Q: What surface does the binder cover on this target, a putative pre-16S rRNA nuclease from Actinomycetota?

The target sequence is: MRPGVRVGVDVGKARIGVSRSDPDGMLALPVETVARADDGSDIARIQALVTEFGAVEAIVGLPLSLSGVHTLSTDDAVGFAERLAEAIGIPVRLVDERLSTVTAQSALRASGRTTRNSRSVVDQAAATVILQHALDAERASGNPPGTLAT

The starting binder, a 63-residue minibinder, is: NDDDDDDEEVRFLIAELEDIIRRAIRELDEVLRSGGSPRNREYIRELILMIILLQELIDELQQ

A: Its two helices cover a largely nonpolar patch: the target's helical stretch from Val121 to Val129, and Leu27 to Pro30 beside it. Charged residues line the rim. Every structure and outcome here is computed, and none is measured.

Q: With that binder as the template, what does E16H+L61D do?

A: The binder's Glu16 lies against the target's Val129 and hydrogen-bonds to His133, while its Leu61 rests on Val121 and Val122. The pair is predicted to be very harmful, and no reliable binding mode emerges. A carboxylate probably suits those valines poorly, but either change could be responsible.

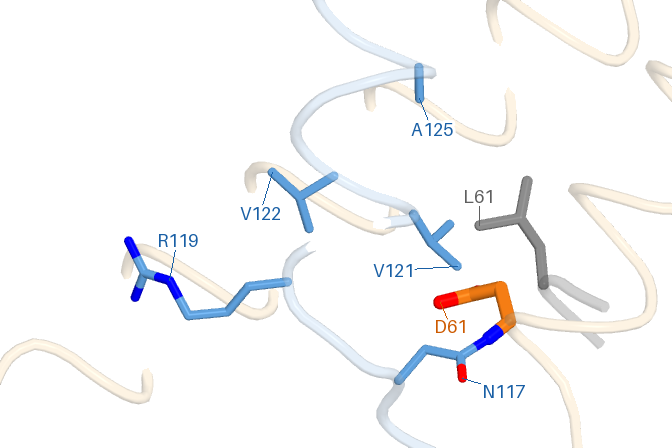
L61D near the target's Arg119, Val121 and Val122, with the old side chain gray, the new one orange and target residues blue. Only one of the repeated predictions is pictured each time, with dashes for its possible hydrogen bonds; only those that persist from model to model count as bonds in the text.

Q: What about A24M, in the first helix?

A: Ala24 only grazes the target's Leu27. The change is computed to be strongly unfavorable, leaving the binder's placement uncertain. There may be no room for a long side chain.

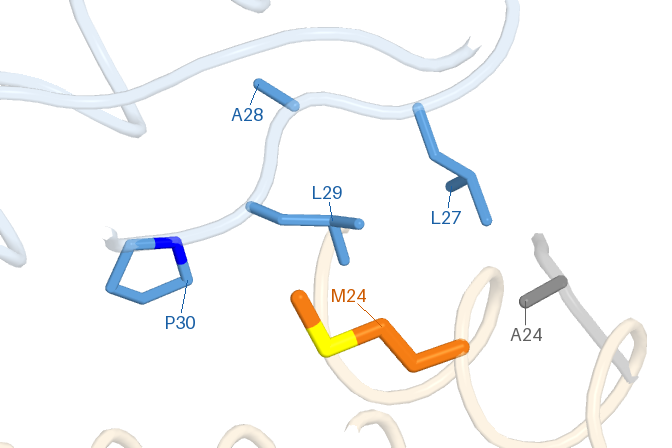
A24M beside the target's Leu27 through Pro30.

Q: And D6E+R23M?

A: Asp6 touches the target's Arg116; Arg23 touches Leu27 and forms a salt bridge with Asp136. Together the changes are predicted to be harmless, though not adopted. Glu6 makes no lasting contact and Met23 keeps only Leu27, suggesting that the bridge is dispensable.

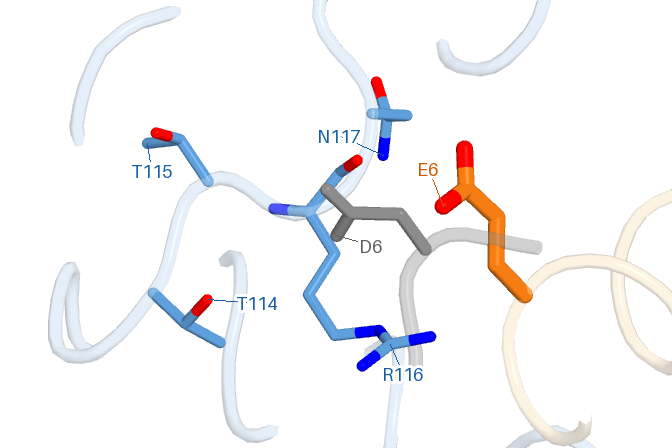
D6E by the target's loop from Thr114 to Asn117.

Q: How does F12Y+I20T fare?

A: Phe12 sits on the target's Val102, and Ile20 on Gln132. This mutant is computed to be highly unfavorable and cannot be placed with confidence. Both changes add a hydroxyl to a nonpolar contact, and their effects cannot be separated here.

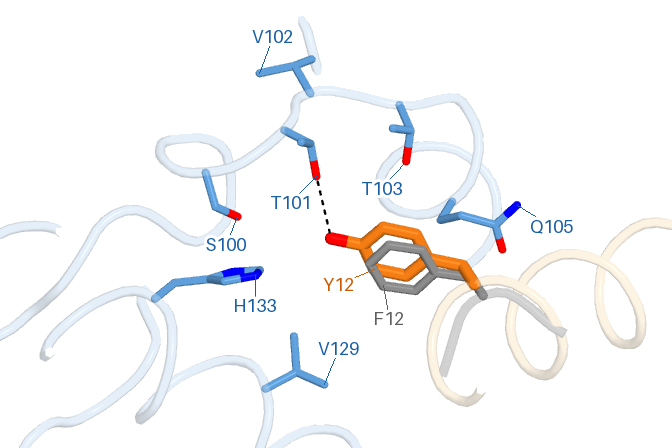
F12Y near the target's Val102, Val129 and His133.

Q: What if the pairing is I20T+L57F?

A: Ile20 again starts on Gln132, while Leu57 nestles among the target's Pro30, Val121, Gln124 and Ala125. The combination is predicted to be very harmful, with no dependable complex. Suspicion falls on the smaller, more polar threonine common to both mutants, though phenylalanine might also crowd its pocket.

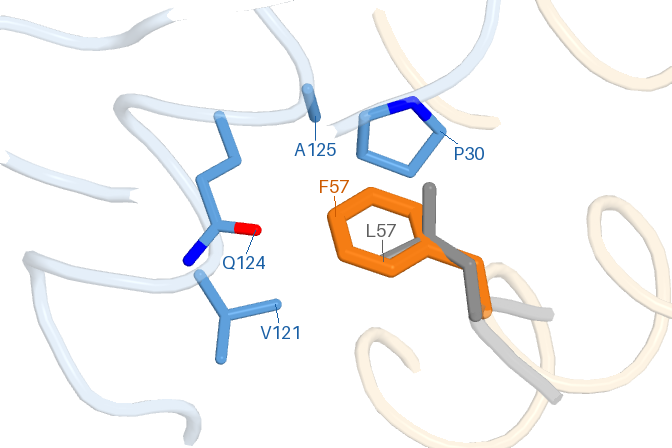
L57F among the target's Pro30, Val121, Gln124 and Ala125.

Q: What happens with L49H, in the second helix?

A: Leu49 has no consistent contact with the target. The change is predicted to be helpful and enters the template. His49 makes no lasting contact either, so the interface does not explain the gain.

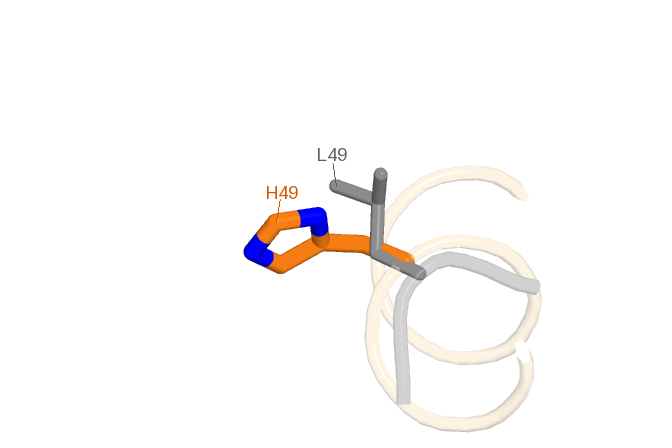
L49H, with no target residue near enough to draw.

Q: And E60L on that template?

A: Glu60 leans on the target's Val121 and shares a backbone hydrogen bond with Arg119. Leucine is computed to be strongly unfavorable. It keeps Val121 but loses the bond. Elsewhere, the binder's Glu9 loses its current salt bridge to Arg113, Leu13 leaves Val129, and Arg23 nears the like-charged Arg139, suggesting that the whole binder shifts.

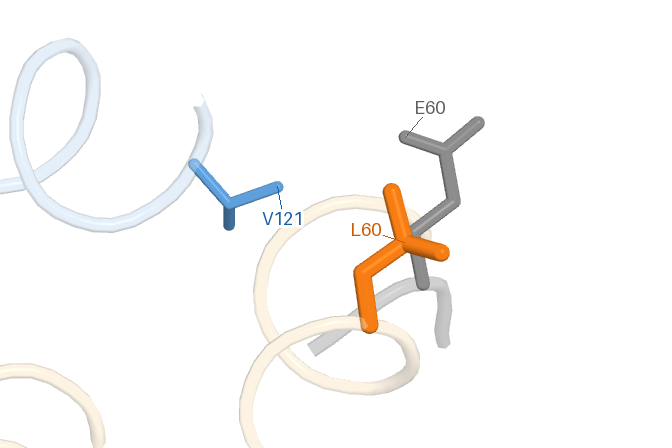
E60L beside the target's Val121.

Q: How does E60A compare?

A: It replaces the same glutamate, next to Val121 and Arg119, and is predicted to be harmful, though less so than leucine. Val121 contact remains, but the hydrogen bond and Glu9's bridge to Arg113 disappear again. Nonpolar contact alone seems insufficient near this positively charged loop.

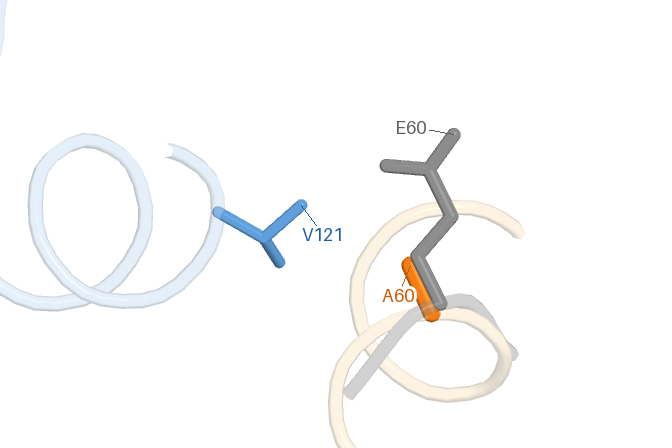
E60A beside the target's Val121.

Q: What does E9D do?

A: Glu9 pairs with the target's Arg113 in this template. Shortening it is computed to be unfavorable. Asp9 merely brushes Ser106, so it probably has the charge without the reach.

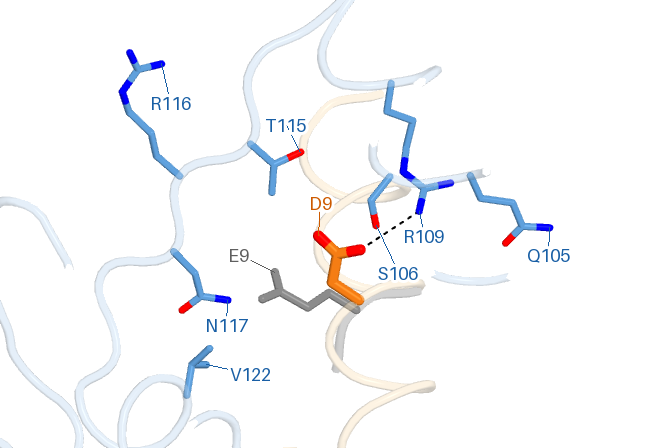
E9D near the target's Ser106, Arg109 and Arg116.

Q: And L57N?

A: Leu57 fills the space between the target's Pro30, Val121, Gln124 and Ala125. Asparagine is predicted to be harmful. It retains Pro30 and Ala125 and hydrogen-bonds to Val121's backbone, while the binder's Asp6 picks up Thr115 and Ile20 picks up Leu27. These additions apparently cannot replace leucine's nonpolar packing.

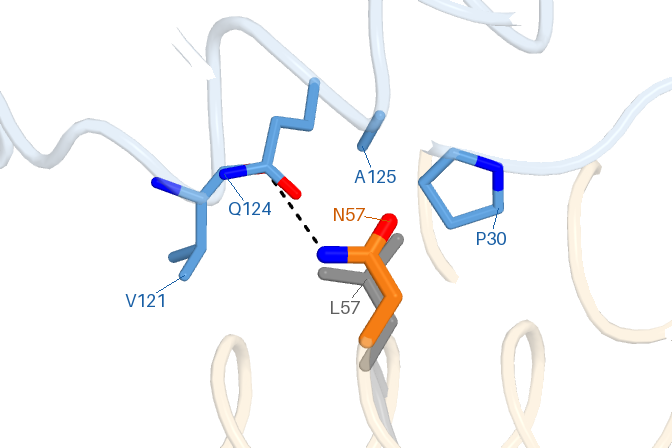
L57N among the target's Pro30, Val121, Gln124 and Ala125.

Q: What about Y43R?

A: Tyr43, in the second helix, has no stable partner on the target. The change is computed to be favorable and joins L49H in the template. Arg43 forms a salt bridge with the target's Asp22, and the binder's Arg39 gains one with Asp24. Matching this acidic loop seems to outweigh losing Glu9's bridge to Arg113 and bringing Arg23 near Arg139.

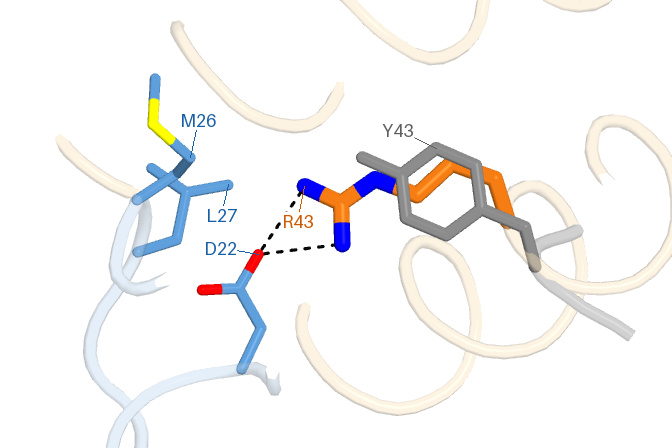
Y43R near the target's Asp22, Met26 and Leu27.

Q: What does D6E do alone?

A: Asp6 now touches the target's Arg116 and Asn117. The change is predicted to be harmless, and the template stays as it is. Glu6 moves to Thr115, and the binder's Asp3 loses its bridge to Arg116, so these loop contacts look interchangeable.

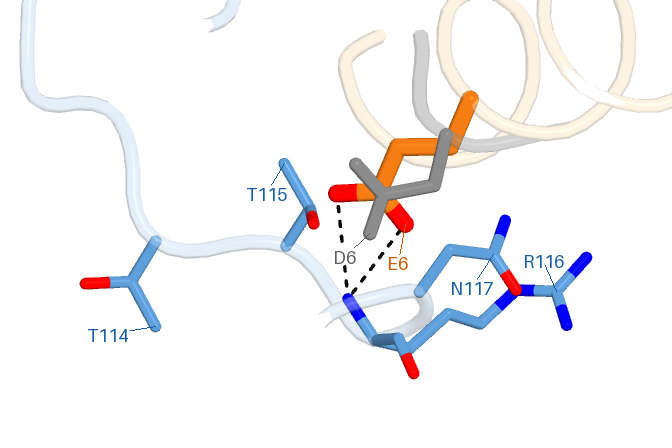
D6E alongside the target's Thr115, Arg116 and Asn117.

Q: And D3T?

A: Asp3 lies against the target's Arg116 and pairs with its charge. Threonine is computed to be neutral and is not retained. It hydrogen-bonds to the same arginine, which apparently serves about as well.

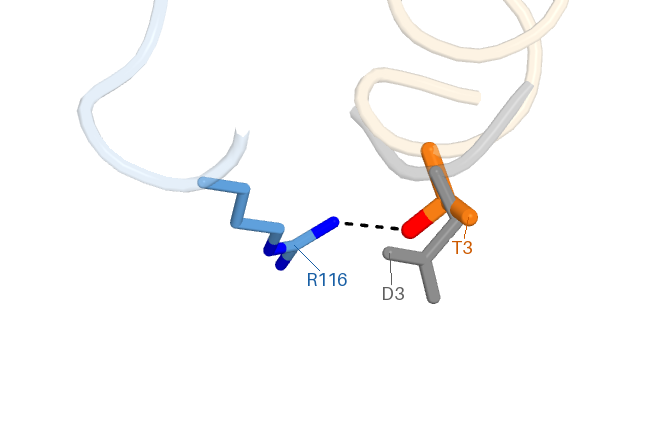
D3T next to the target's Arg116.

Q: How does M50W fare?

A: Met50 covers the target's Asp22, Leu27 and Leu29. Tryptophan is predicted to be harmful. It touches all three, but the binder's Leu53 leaves Pro30, and the bridges from Asp3 to Arg116 and Glu9 to Arg109 vanish. The bulky ring may lever the binder out of position.

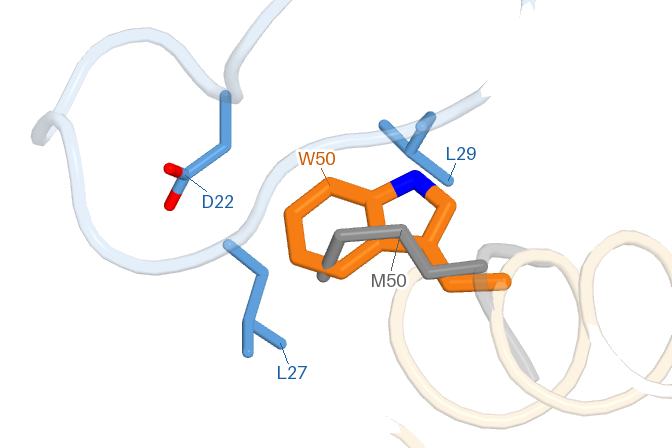
M50W against the target's Asp22, Leu27 and Leu29.

Q: What about D6E+M50I?

A: Asp6 starts on the target's Arg116 and Asn117, and Met50 on Asp22, Leu27 and Leu29. The pair is computed to be favorable, and both enter the template. Glu6 only skims Thr114, Arg116 and Asn117; Ile50 keeps the leucines and leaves Asp22. Since D6E alone was neutral, a compact nonpolar fit at position 50 is the likelier cause, although the two could cooperate.

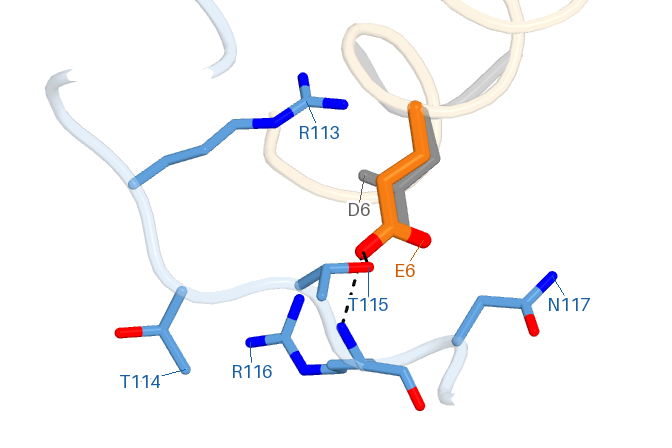
D6E near the target's loop from Arg113 to Asn117.

Q: What does D5P+V10I do there?

A: Asp5 brushes the target's Arg109, and Val10 brushes Arg119. The mutant is predicted to be harmless but is not carried forward. Pro5 settles on Gln105, Ile10 still hardly reaches Arg119, and Asp3 loses its bridge to Arg116. Both positions seem peripheral.

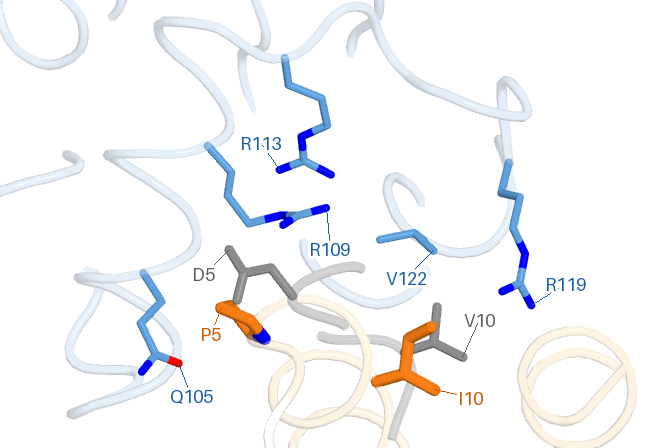
D5P+V10I near the target's Gln105, Arg109 and Arg119.

Q: And L57N on this template?

A: Leu57 still contacts the target's Pro30, Val121, Gln124 and Ala125. The change is again computed to be unfavorable. Asn57 keeps Pro30 and Ala125 and bonds to Val121's backbone, while Asp3 loses its bridge to Arg116. The repeat supports a preference for nonpolar filling here.

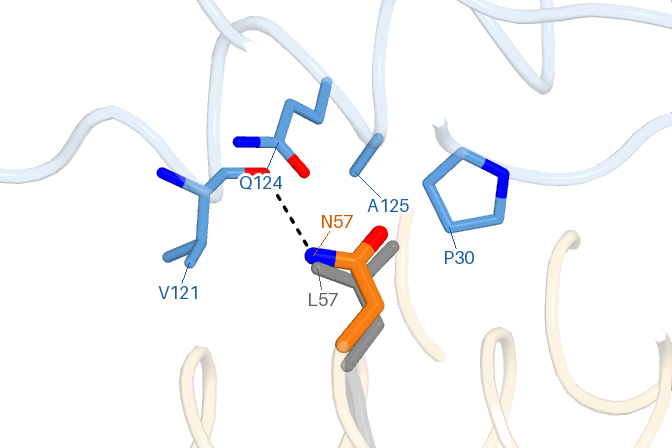
L57N in the site formed by the target's Pro30, Val121, Gln124 and Ala125.

Q: What about V10I by itself?

A: Val10 has only a glancing contact with the target's Arg119. Isoleucine is computed to be neutral and is left out. Its contact is equally faint, so the extra carbon probably adds little, even though the binder's Glu6 gains a hydrogen bond to Asn117's backbone.

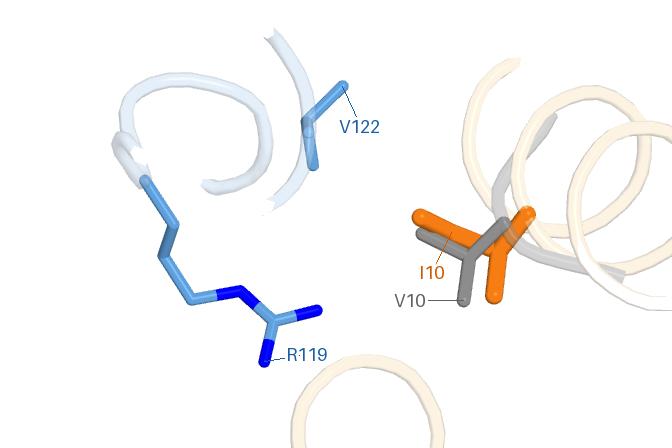
V10I near the target's Arg119 and Val122.

Q: And D5P+F12Y?

A: Asp5 grazes the target's Arg109, and Phe12 rests on Val102. This pair is predicted to be harmless, leaving the template unchanged. Pro5 skims Leu108, Tyr12 shifts to Thr101, and Asp3 loses its bridge to Arg116. Tolerance of tyrosine points further toward I20T as the earlier problem, although the template differs.

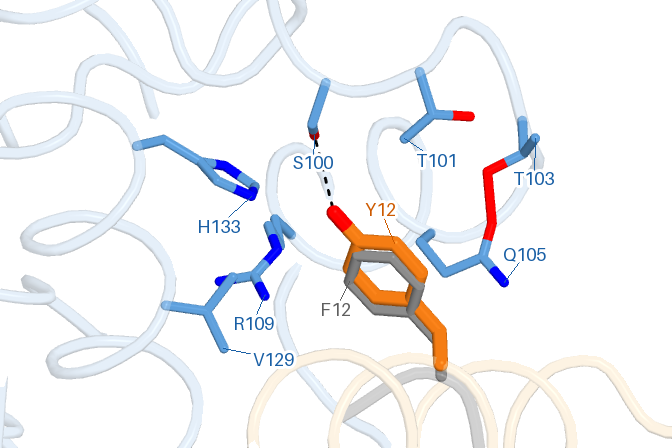
F12Y near the target's Thr101, Gln105 and Val129.

Q: Which design is best overall?

A: The one carrying D6E+Y43R+L49H+M50I. It is computed to be far more favorable than the start, with a confidently predicted interface.

Its sequence is: NDDDDEDEEVRFLIAELEDIIRRAIRELDEVLRSGGSPRNRERIRELIHIIILLQELIDELQQ

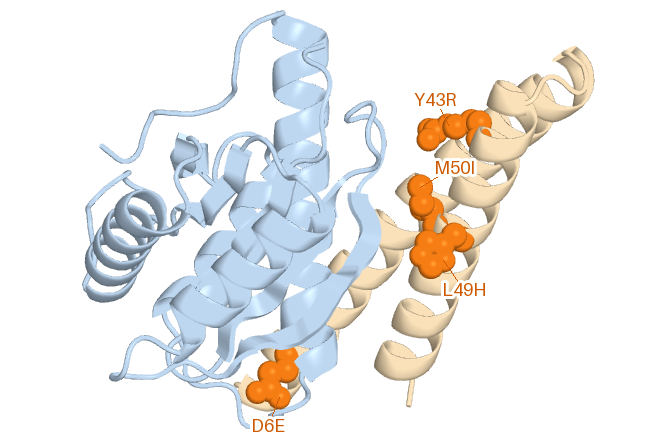
The final complex, with the target pale blue, the binder pale orange and side chains that differ from the start as orange spheres.

Q: What does this target want from a binder?

A: The predictions favor a nonpolar core of moderately sized side chains. In the binder's second helix, Ile50 covers the target's Leu27 and Leu29, Leu53 and Leu54 meet Pro30, Leu57 fills the pocket by Ala125, and Leu61 covers Val121 and Val122. In the first, Leu13 lies on Ala125, Ala126 and Val129, Leu17 on Thr128, and Ile20 on Gln132, with Glu16 bonding to His133. Several of these were never varied alone, so their importance is inferred.

At the rim, the predictions favor arginine at binder position 43, facing the target's Asp22, and glutamate at 60 and 9, near its arginine-rich stretch. Histidine is preferred to leucine at 49 for reasons the contacts leave open. Positions 3, 5, 6, 10, 12 and 23 tolerate the changes tried.

The predictions argue against added bulk at 24 or 50, asparagine at 57, a nonpolar residue at 60 and a shorter acid at 9. Threonine at 20 is also suspect, while histidine at 16, phenylalanine at 57 and aspartate at 61 appear only in unfavorable pairs.